# Fitting a nanobody to a putative phosphoserine phosphatase

An arginine projects from a helix of putative phosphoserine phosphatase 2 from Acidobacteriota, beside a patch of leucines and alanines. This surface was the target for a nanobody of 118 residues. All structures and effects described here are predictions from a model, and none has been checked by experiment.

Target sequence: MTPLFLLRHGPTSASASGAPLGRLDLSVNADGQAAWPSVKAYLQQLGIQRVLTSELQRARVHALDLGLPCLVLKDLGEQAFGEWEGLPWDQVPGAETYFQNPVLGTPPGGESFARCASRALLAVQGALDGEQSTLVLAHGGPLRAILAHFLGLGLERALDLAWQPFGLTKLEVFGPNRAVLRYHNLPLA

Starting nanobody: EVQLVESGGGLVQPGGSLRLSCAASGYTFNFDYMGWYRQAPGKGREFVAAIFLLDIIDYADSVKGRFTISRDNSKNTVYLQMNSLRAEDTAVYYCAAASFSESFSAYWGQGTQVTVSS

Here is the predicted structure of the unmutated complex.
């Protein structure tokens, strides 16, 4: 079995409100930057051999700071929320309708979760070699998609997975769509 | 084993048309999502078009009005009609498919070359 670690990036200025960020390129906030040395030290004990991350700085900067071989994958970026990006959900027009079908619902100028999940899984499948212990440092949408794939969940159930900033999930992969879940959303900070 | 096989690529002059097909085999049900991506030399793979069950369709801005995606569920096949082709459309075109209702899986095809050359 090959270890696969999934880590959600650290908190941003929008973390308290839960506002959808999508493609907005915010950095990890001051609390997250202060926590990073402890998070990094924990990750360095896990025998990780390489890192996959997105191009967005809230994931990429810390992924590169691990000093391991690192591949930046555009398709690991968070679900694009288009015109809703940066708005607290209580200020988003049509939020109630969106949450009635969040898998296929498409924010204006954005993408559905189904589209985000599909591109994220395809990018990871192209990058995983089945041999190296790998960390994916990315965003809530892509990480839920990857976890759902290995656990045989549909995308509606993937959205039921809670995932906090610096929450770590460990899988032991034994097939192209099969893994043992060792833990989910372990808080590193 | 799920396989996606693209066909219909080739060489065409600017302003011309091509129709791409992608046939899926080894899957009992219709996919929830079928689509097309492309990769030009030296670039990353980019989204072109997708069609979901219930015929929800999405296009990249660069192809709107020129390309039309469709599917034939009886053949588990997706099509991309490409009209008014430009040099910038030159790429390897990849079929993609996903199922996400009961479990989540996604697949790539092998790709088909489209070359638009004057």
């Amino acid at each position: 079995m090959t270890p696969l670690f999934l880590l959600r990036h650290g908190p941003t200025s929008a973390s308290a409100s839960g506002a959808p960020l999508g493609r907005l390129d915010l950095s990890v906030n001051a609390d997250g930057q202060a926590a990073w040395p402890s998070v990094k030290a924990y990750l360095q004990q896990l025998g990780i051999q390489r890192v996959l991350t997105s191009e967005l700085q809230r994931a990429r900067v810390h992924a590169l700071d691990l000093g391991l071989p690192c591949l930046v994958l555009k398709d690991l970026g968070e679900q694009a929320f288009g015109e809703w990006e940066g708005l607290p959900w209580d200020q988003v027009p049509g939020a109630e309708t969106y949450f009635q079908n969040p898998v296929l619902g498409t924010p204006p100028g954005g993408e559905s979760f189904a589209r985000c999940a599909s591109r994220a899984l395809l990018a990871v499948q192209g990058a995983l070699d089945g041999e190296q212990s790998t960390l994916v440092l990315a965003h809530g949408g892509p990480l839920r998609a990857i976890l759902a794939h290995f656990l045989g969940l549909g995308l509606e159930r993937a959205l039921d997975l809670a995932w906090q900033p610096f929450g770590l999930t460990k899988l032991e992969v034994f097939g192209p769509n099969r893994a043992v879940l060792r833990y989910h959303n372990l808080p590193l900070a | 084993e799920v396989q996606l096989v693209e066909s219909g690529g080739g060489l065409v002059q600017p302003g011309g048309s091509l129709r791409l097909s992608c046939a899926a085999s080894g899957y009992t049900f219709n996919f929830d999502y079928m689509g097309w991506y492309r990769q030009a030399p030296g670039k990353g793979r980019e989204f072109v078009a997708a069609i979901f069950l219930l015929d929800i369709i999405d296009y990249a801005d660069s192809v709107k009005g020129r390309f039309t995606i469709s599917r034939d569920n009886s053949k588990n096949t997706v099509y991309l009609q490409m009209n008014s082709l430009r040099a910038e459309d030159t790429a390897v075109y990849y079929c993609a498919a996903a199922s996400f209702s009961e479990s989540f899986s996604a697949y790539w095809g092998q790709g088909t070359q489209v070359t638009v050359s004057s």

Numbering runs sequentially along each chain and follows no antibody convention. Substitutions always refer to the binder, and each mutant was compared with the parent sequence, the best design up to that point.

At the start, the binder's D58 formed a salt bridge with that arginine, target R115. From CDR3, F100 and F104 lay against largely nonpolar target residues, while A106 touched target L121 and L122.

## Mutant 1

S to T at position 103, with A to S at position 106, appeared to hurt predicted binding badly. T103 kept the contact with target G152. S106 gained a backbone hydrogen bond to target Q125 but left L121, so a polar side chain may have been a poor match for the leucines.

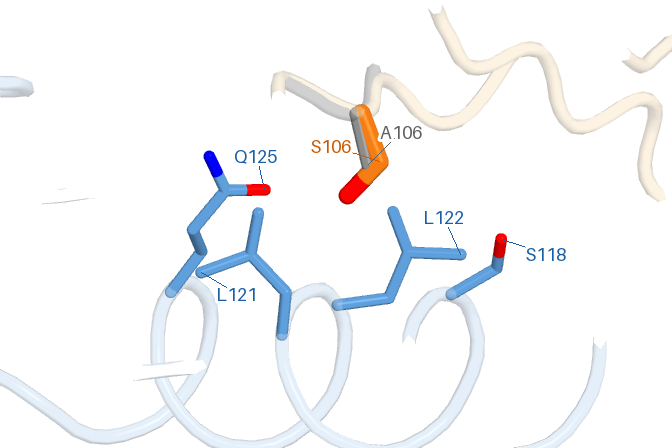
A to S at position 106 near target L121, L122 and Q125, with the old side chain gray, the new one orange and target residues blue. Each close-up shows one of several predicted models, with close polar atoms joined by dashes; the discussion ignores those that don't recur across predictions.

## Mutant 2

S to L at position 101 and F to W at position 104 made predicted binding much weaker. S101 had only grazed target G154, whereas F104 had nestled among target A117, S118, L121, A145, H149 and L155. The mutant could not be placed reliably. Tryptophan may have been too large, although the leucine could also have been responsible.

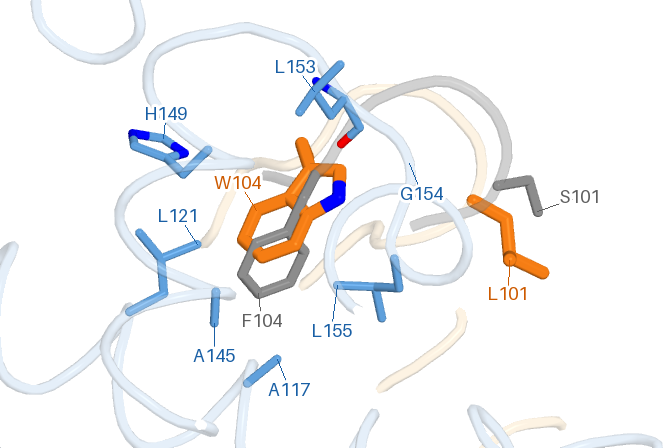
F to W at position 104 and S to L at position 101, with target L121, H149, G154 and L155.

## Mutant 3

Compared with the parent sequence, the mutant with F to Y at position 104 and A to V at position 106 ranked far lower for predicted binding. No dependable pose emerged. Tyrosine's hydroxyl would be costly to bury, and valine's branch might crowd the target leucines, but neither explanation could be confirmed.

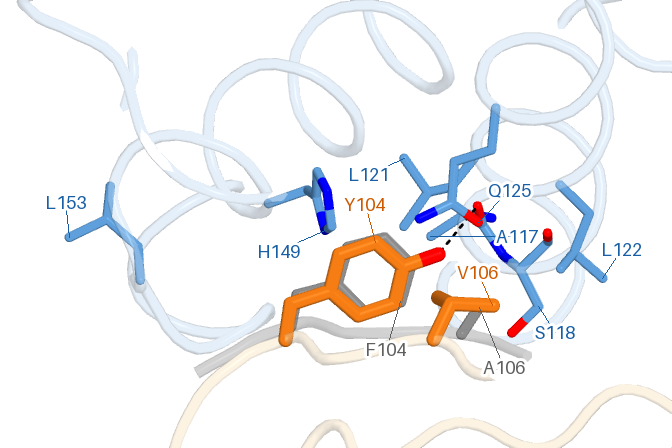
F to Y at position 104 and A to V at position 106, with target A117, L121, L122 and H149.

## Mutant 4

With F to L at position 100 and S to L at position 101, the binder's modelled hold loosened greatly. L100 kept its packing and backbone hydrogen bond with target L155 but lost target V103, L104 and A114. L101 gained nothing, and the binder's E102 lost its backbone bond to target G154, suggesting a disturbed loop.

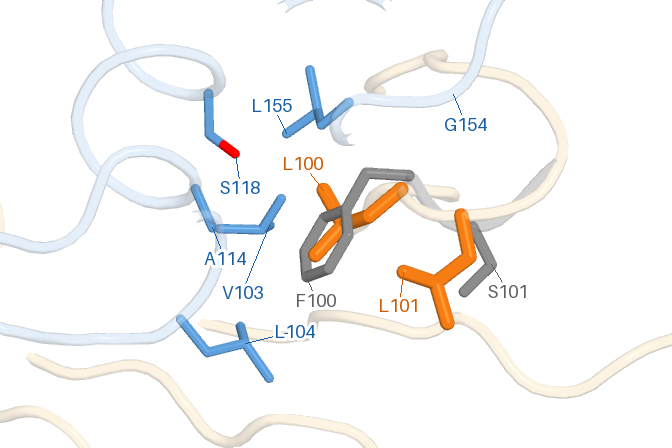
F to L at position 100 and S to L at position 101, with target L104, A114, G154 and L155.

## Mutant 5

F to I at position 100, with S to T at position 103, seemed roughly neutral for predicted binding. Isoleucine still reached target A114 and L155, though the backbone bond was gone, and T103 stayed on target G152. New contacts from the binder's Y33, A96 and W108 to target L122 may have compensated. The parent sequence was retained.

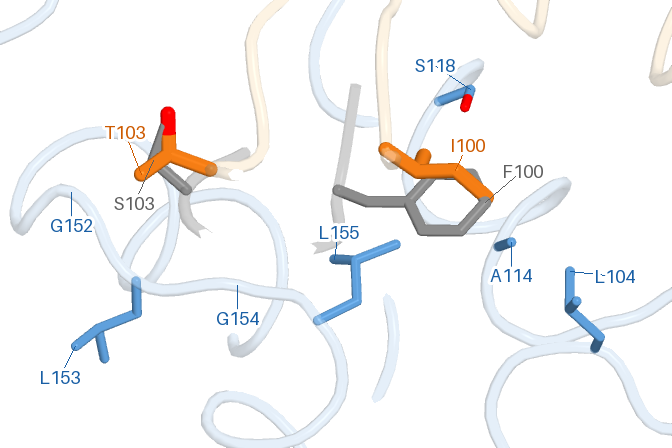
F to I at position 100 and S to T at position 103, with target A114, G152 and L155.

## Mutant 6

Y to F at position 33 and F to R at position 52 made computed binding far weaker. F33 lost the contact with target S118. R52 traded packing on target L104 and A114 for a hydrogen bond to the L104 backbone, and the binder's D58 lost its salt bridge. A positive charge so near target R115 was plausibly unfavorable.

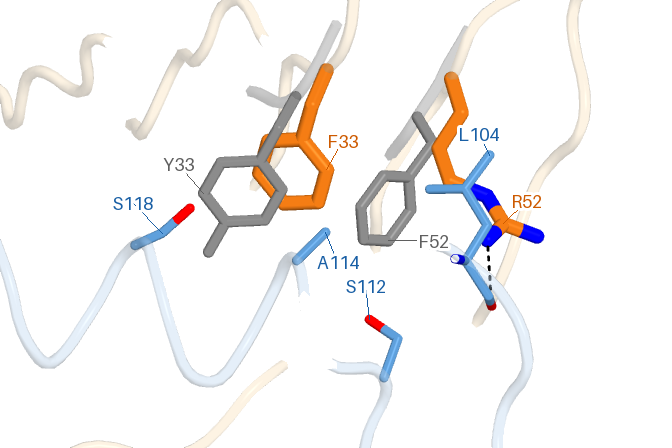
F to R at position 52 and Y to F at position 33, with target L104, A114 and S118.

## Mutant 7

Set against the parent sequence, Y to N at position 33 with A to M at position 106 ranked about equally for predicted binding and was not adopted. N33 made no lasting contact, while M106 lay on target S118 and L121. Position 106 could therefore accept a longer side chain, perhaps because methionine is flexible and nonpolar.

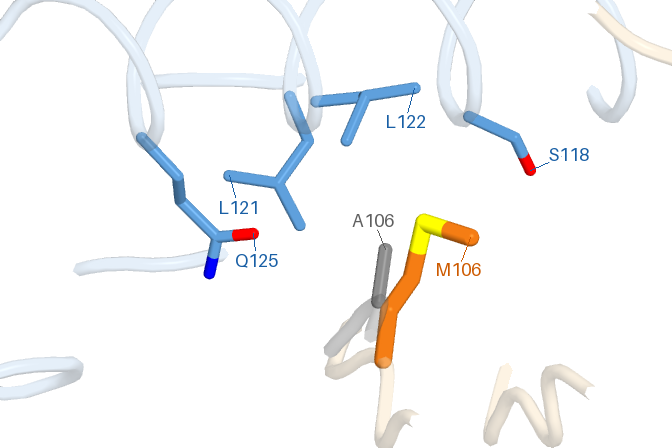
A to M at position 106, with target S118, L121 and L122.

## Mutant 8

With S to A at position 105 and A to N at position 106, the predicted hold slackened sharply, and the binding arrangement became uncertain. S105 had only brushed target L121 and H149. The likelier cause was a polar amide facing the target leucines, although the substitutions were not separated.

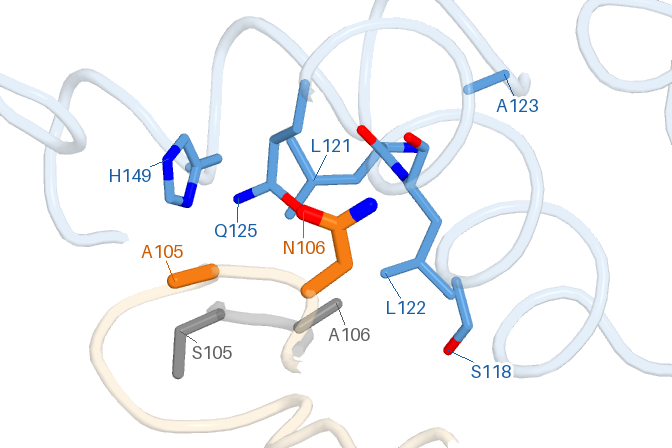
A to N at position 106 and S to A at position 105, laid onto the earlier design's pose near target L121, L122 and H149.

## Mutant 9

A to V at position 98, with E to G at position 102, appeared to help predicted binding greatly. Alanine had scarcely reached target S118, whereas valine packed against both S118 and L122. The binder's Y33 and Y37 also met L122. G102 lost the backbone bond to target G154, and F52 and F100 lost target L104 and V103, respectively.

Fuller burial of L122 offered a reasonable explanation, but glycine's flexibility or the removal of a charge might also have contributed. This mutant became the parent sequence.

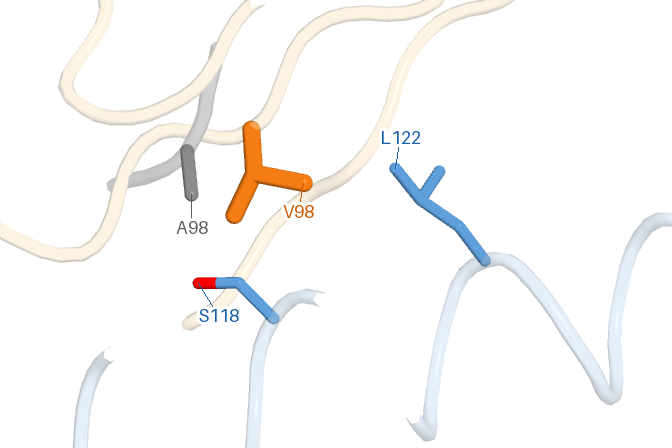
A to V at position 98, with target S118 and L122.

## Mutant 10

F to D at position 52 and S to T at position 103 made predicted binding stronger. F52 had rested on target A114 and R115, and aspartate now formed a salt bridge with that arginine. The binder's I56 gained a backbone hydrogen bond to R115, and Y33 reached target R115 and R119. T103 packed on target G152, where serine had latterly bonded to the backbone.

Charge pairing was the likelier source of the gain, though it was not isolated. Both substitutions passed into the new parent sequence.

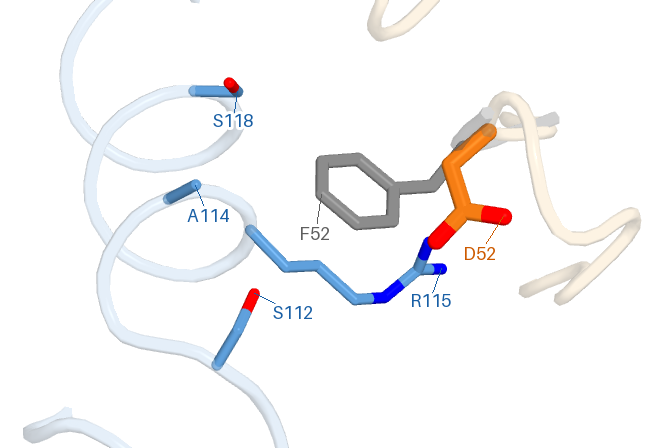
F to D at position 52, with target A114, R115 and S118.

## Mutant 11

Beside the parent sequence, the mutant with I to W at position 56 and A to V at position 106 ranked far lower for modelled binding. W56 still touched target R115 but lost the backbone hydrogen bond. V106 added target L122 to its contact with L121. Extra contact thus did not guarantee a better fit, and either larger side chain might have strained the interface.

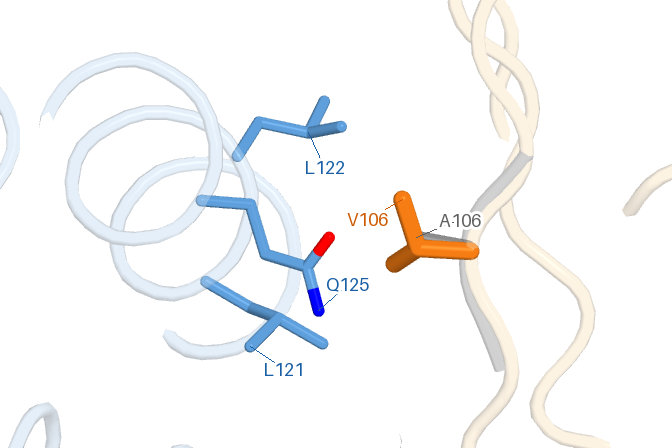
A to V at position 106, with target L121, L122 and Q125.

## Mutant 12

With Y to D at position 33 and D to Q at position 58, the computed hold loosened markedly. Tyrosine had spanned target R115, S118, R119 and L122. D33 offered only a salt bridge to R115, and the binder's D52 lost its own. Position 58 remained peripheral. The mutant apparently gave up broad packing merely to relocate a charge pair.

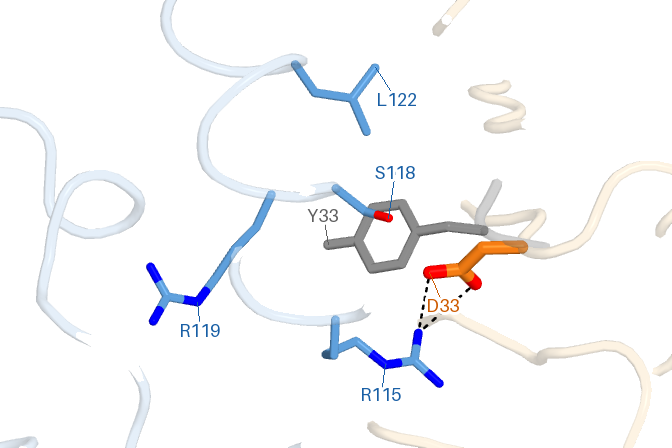
Y to D at position 33, with target R115, S118, R119 and L122.

## Mutant 13

V to G at position 98, with S to R at position 105, seemed very damaging to predicted binding, and no trustworthy pose was found. Glycine removed the side chain that had covered target S118 and L122. Arginine introduced bulk and charge near target L121 and H149. Either could have unsettled the complex.

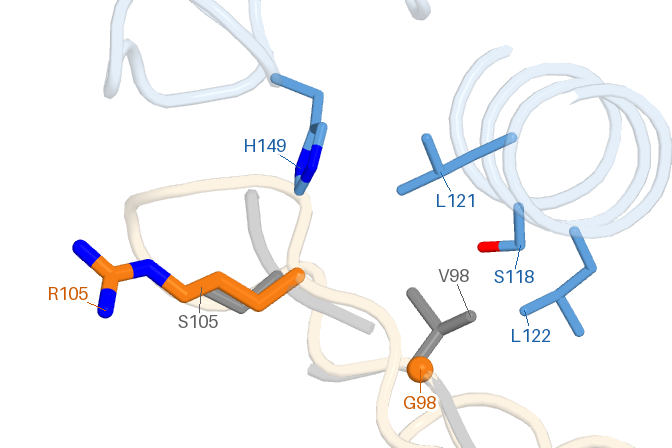
V to G at position 98 and S to R at position 105, laid onto the earlier design's pose near target S118, L121, L122 and H149.

## Mutant 14

F to V at position 100 and F to V at position 104 made predicted binding little different, so the parent sequence stood. V100 kept target A114 and L155. V104 lost target A117, S118, L121 and A145 but packed on A148, H149 and L155, preserving its backbone bonds to H149 and L153. Nonpolar character and backbone pairing may have mattered more than aromatic rings.

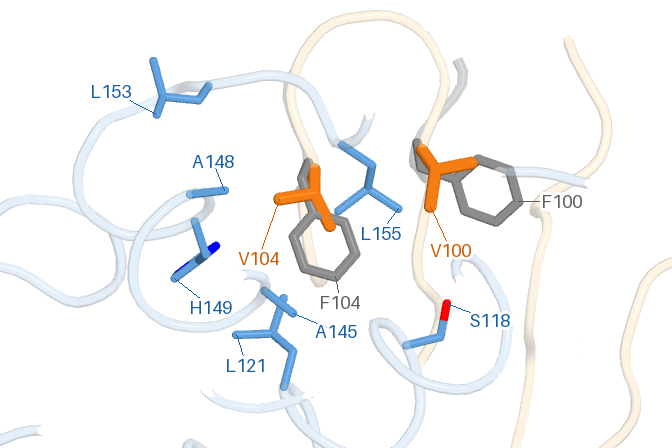
F to V at positions 104 and 100, with target A148, H149, L153 and L155.

## Mutant 15

Relative to the parent sequence, D to V at position 58 with A to G at position 106 ranked much lower for predicted binding. V58 packed on target R115, but the binder's I56 lost its contacts there. G106 exchanged packing on target L121 for a backbone bond to Q125, as serine had. Both ends of the interface changed, leaving the cause unresolved.

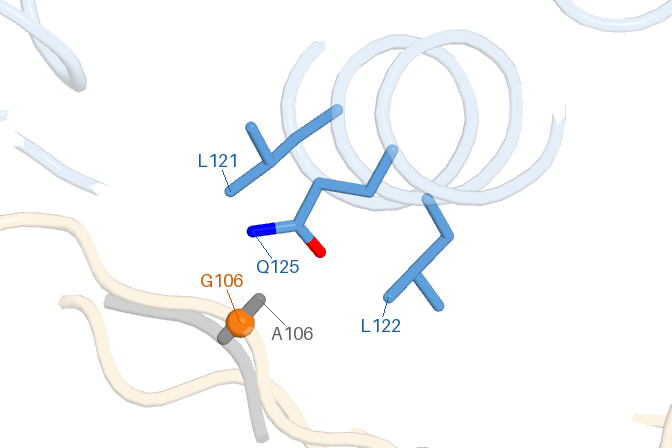
A to G at position 106, with target L121, L122 and Q125.

## Mutant 16

With D to N at position 58 and F to Y at position 104, the expected hold weakened greatly. N58 hydrogen bonded to target R115 but carried no charge. Y104 bonded to the backbone of target A117 and kept most of its packing, yet lost the backbone bonds to target H149 and L153. Accommodating the hydroxyl may have displaced the loop.

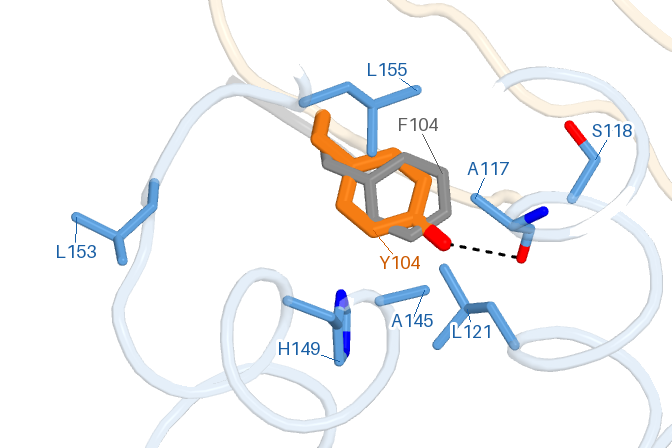
F to Y at position 104, with target A117, H149, L153 and L155.

## Mutant 17

F to I at position 100, with T to S at position 103, seemed about neutral for predicted binding and was not kept. I100 lost target L104 but retained A114 and L155. S103 replaced packing on target G152 with a hydrogen bond to its backbone. Both positions appeared to tolerate these alternatives.

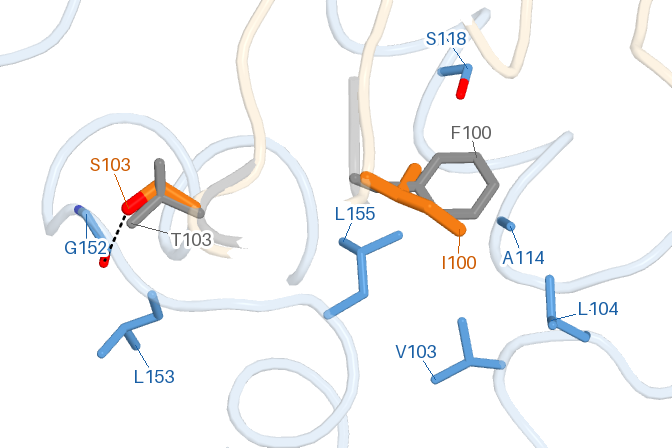
F to I at position 100 and T to S at position 103, with target A114, G152 and L155.

## What the predictions favored

The best design was mutant 10, which had a confidently modelled interface and ranked far above the start for predicted binding. It carried F to D at position 52, A to V at position 98, E to G at position 102 and S to T at position 103.

Final nanobody: EVQLVESGGGLVQPGGSLRLSCAASGYTFNFDYMGWYRQAPGKGREFVAAIDLLDIIDYADSVKGRFTISRDNSKNTVYLQMNSLRAEDTAVYYCAAVSFSGTFSAYWGQGTQVTVSS

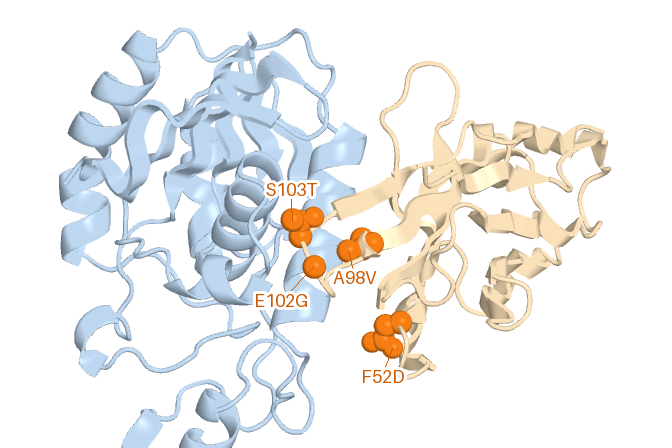
The whole final complex, with the target pale blue, the binder pale orange and side chains that differ from the start as orange spheres.

Because substitutions came in pairs, the preferences at single positions remained inferences. Around target R115, the predictions favored aspartate at binder position 52, supported by I56 and Y33. Mutants with arginine at 52, tryptophan at 56 or aspartate at 33 fared poorly, as did all that replaced D58. Over target L122, they favored a nonpolar cover from V98, Y33, Y37 and W108.

In CDR3, the predictions favored a nonpolar residue at 104 with its backbone bonded to target H149 and L153. Phenylalanine or valine served, whereas tyrosine and tryptophan appeared only in much poorer mutants. Position 100 accepted phenylalanine, isoleucine or valine against target A114 and L155, and position 103 took serine or threonine. Position 106 suited alanine or methionine against target L121. The choices to avoid, on this paired evidence, were serine, asparagine, glycine or valine at 106, leucine at 100 or 101, glycine at 98, and arginine or alanine at 105.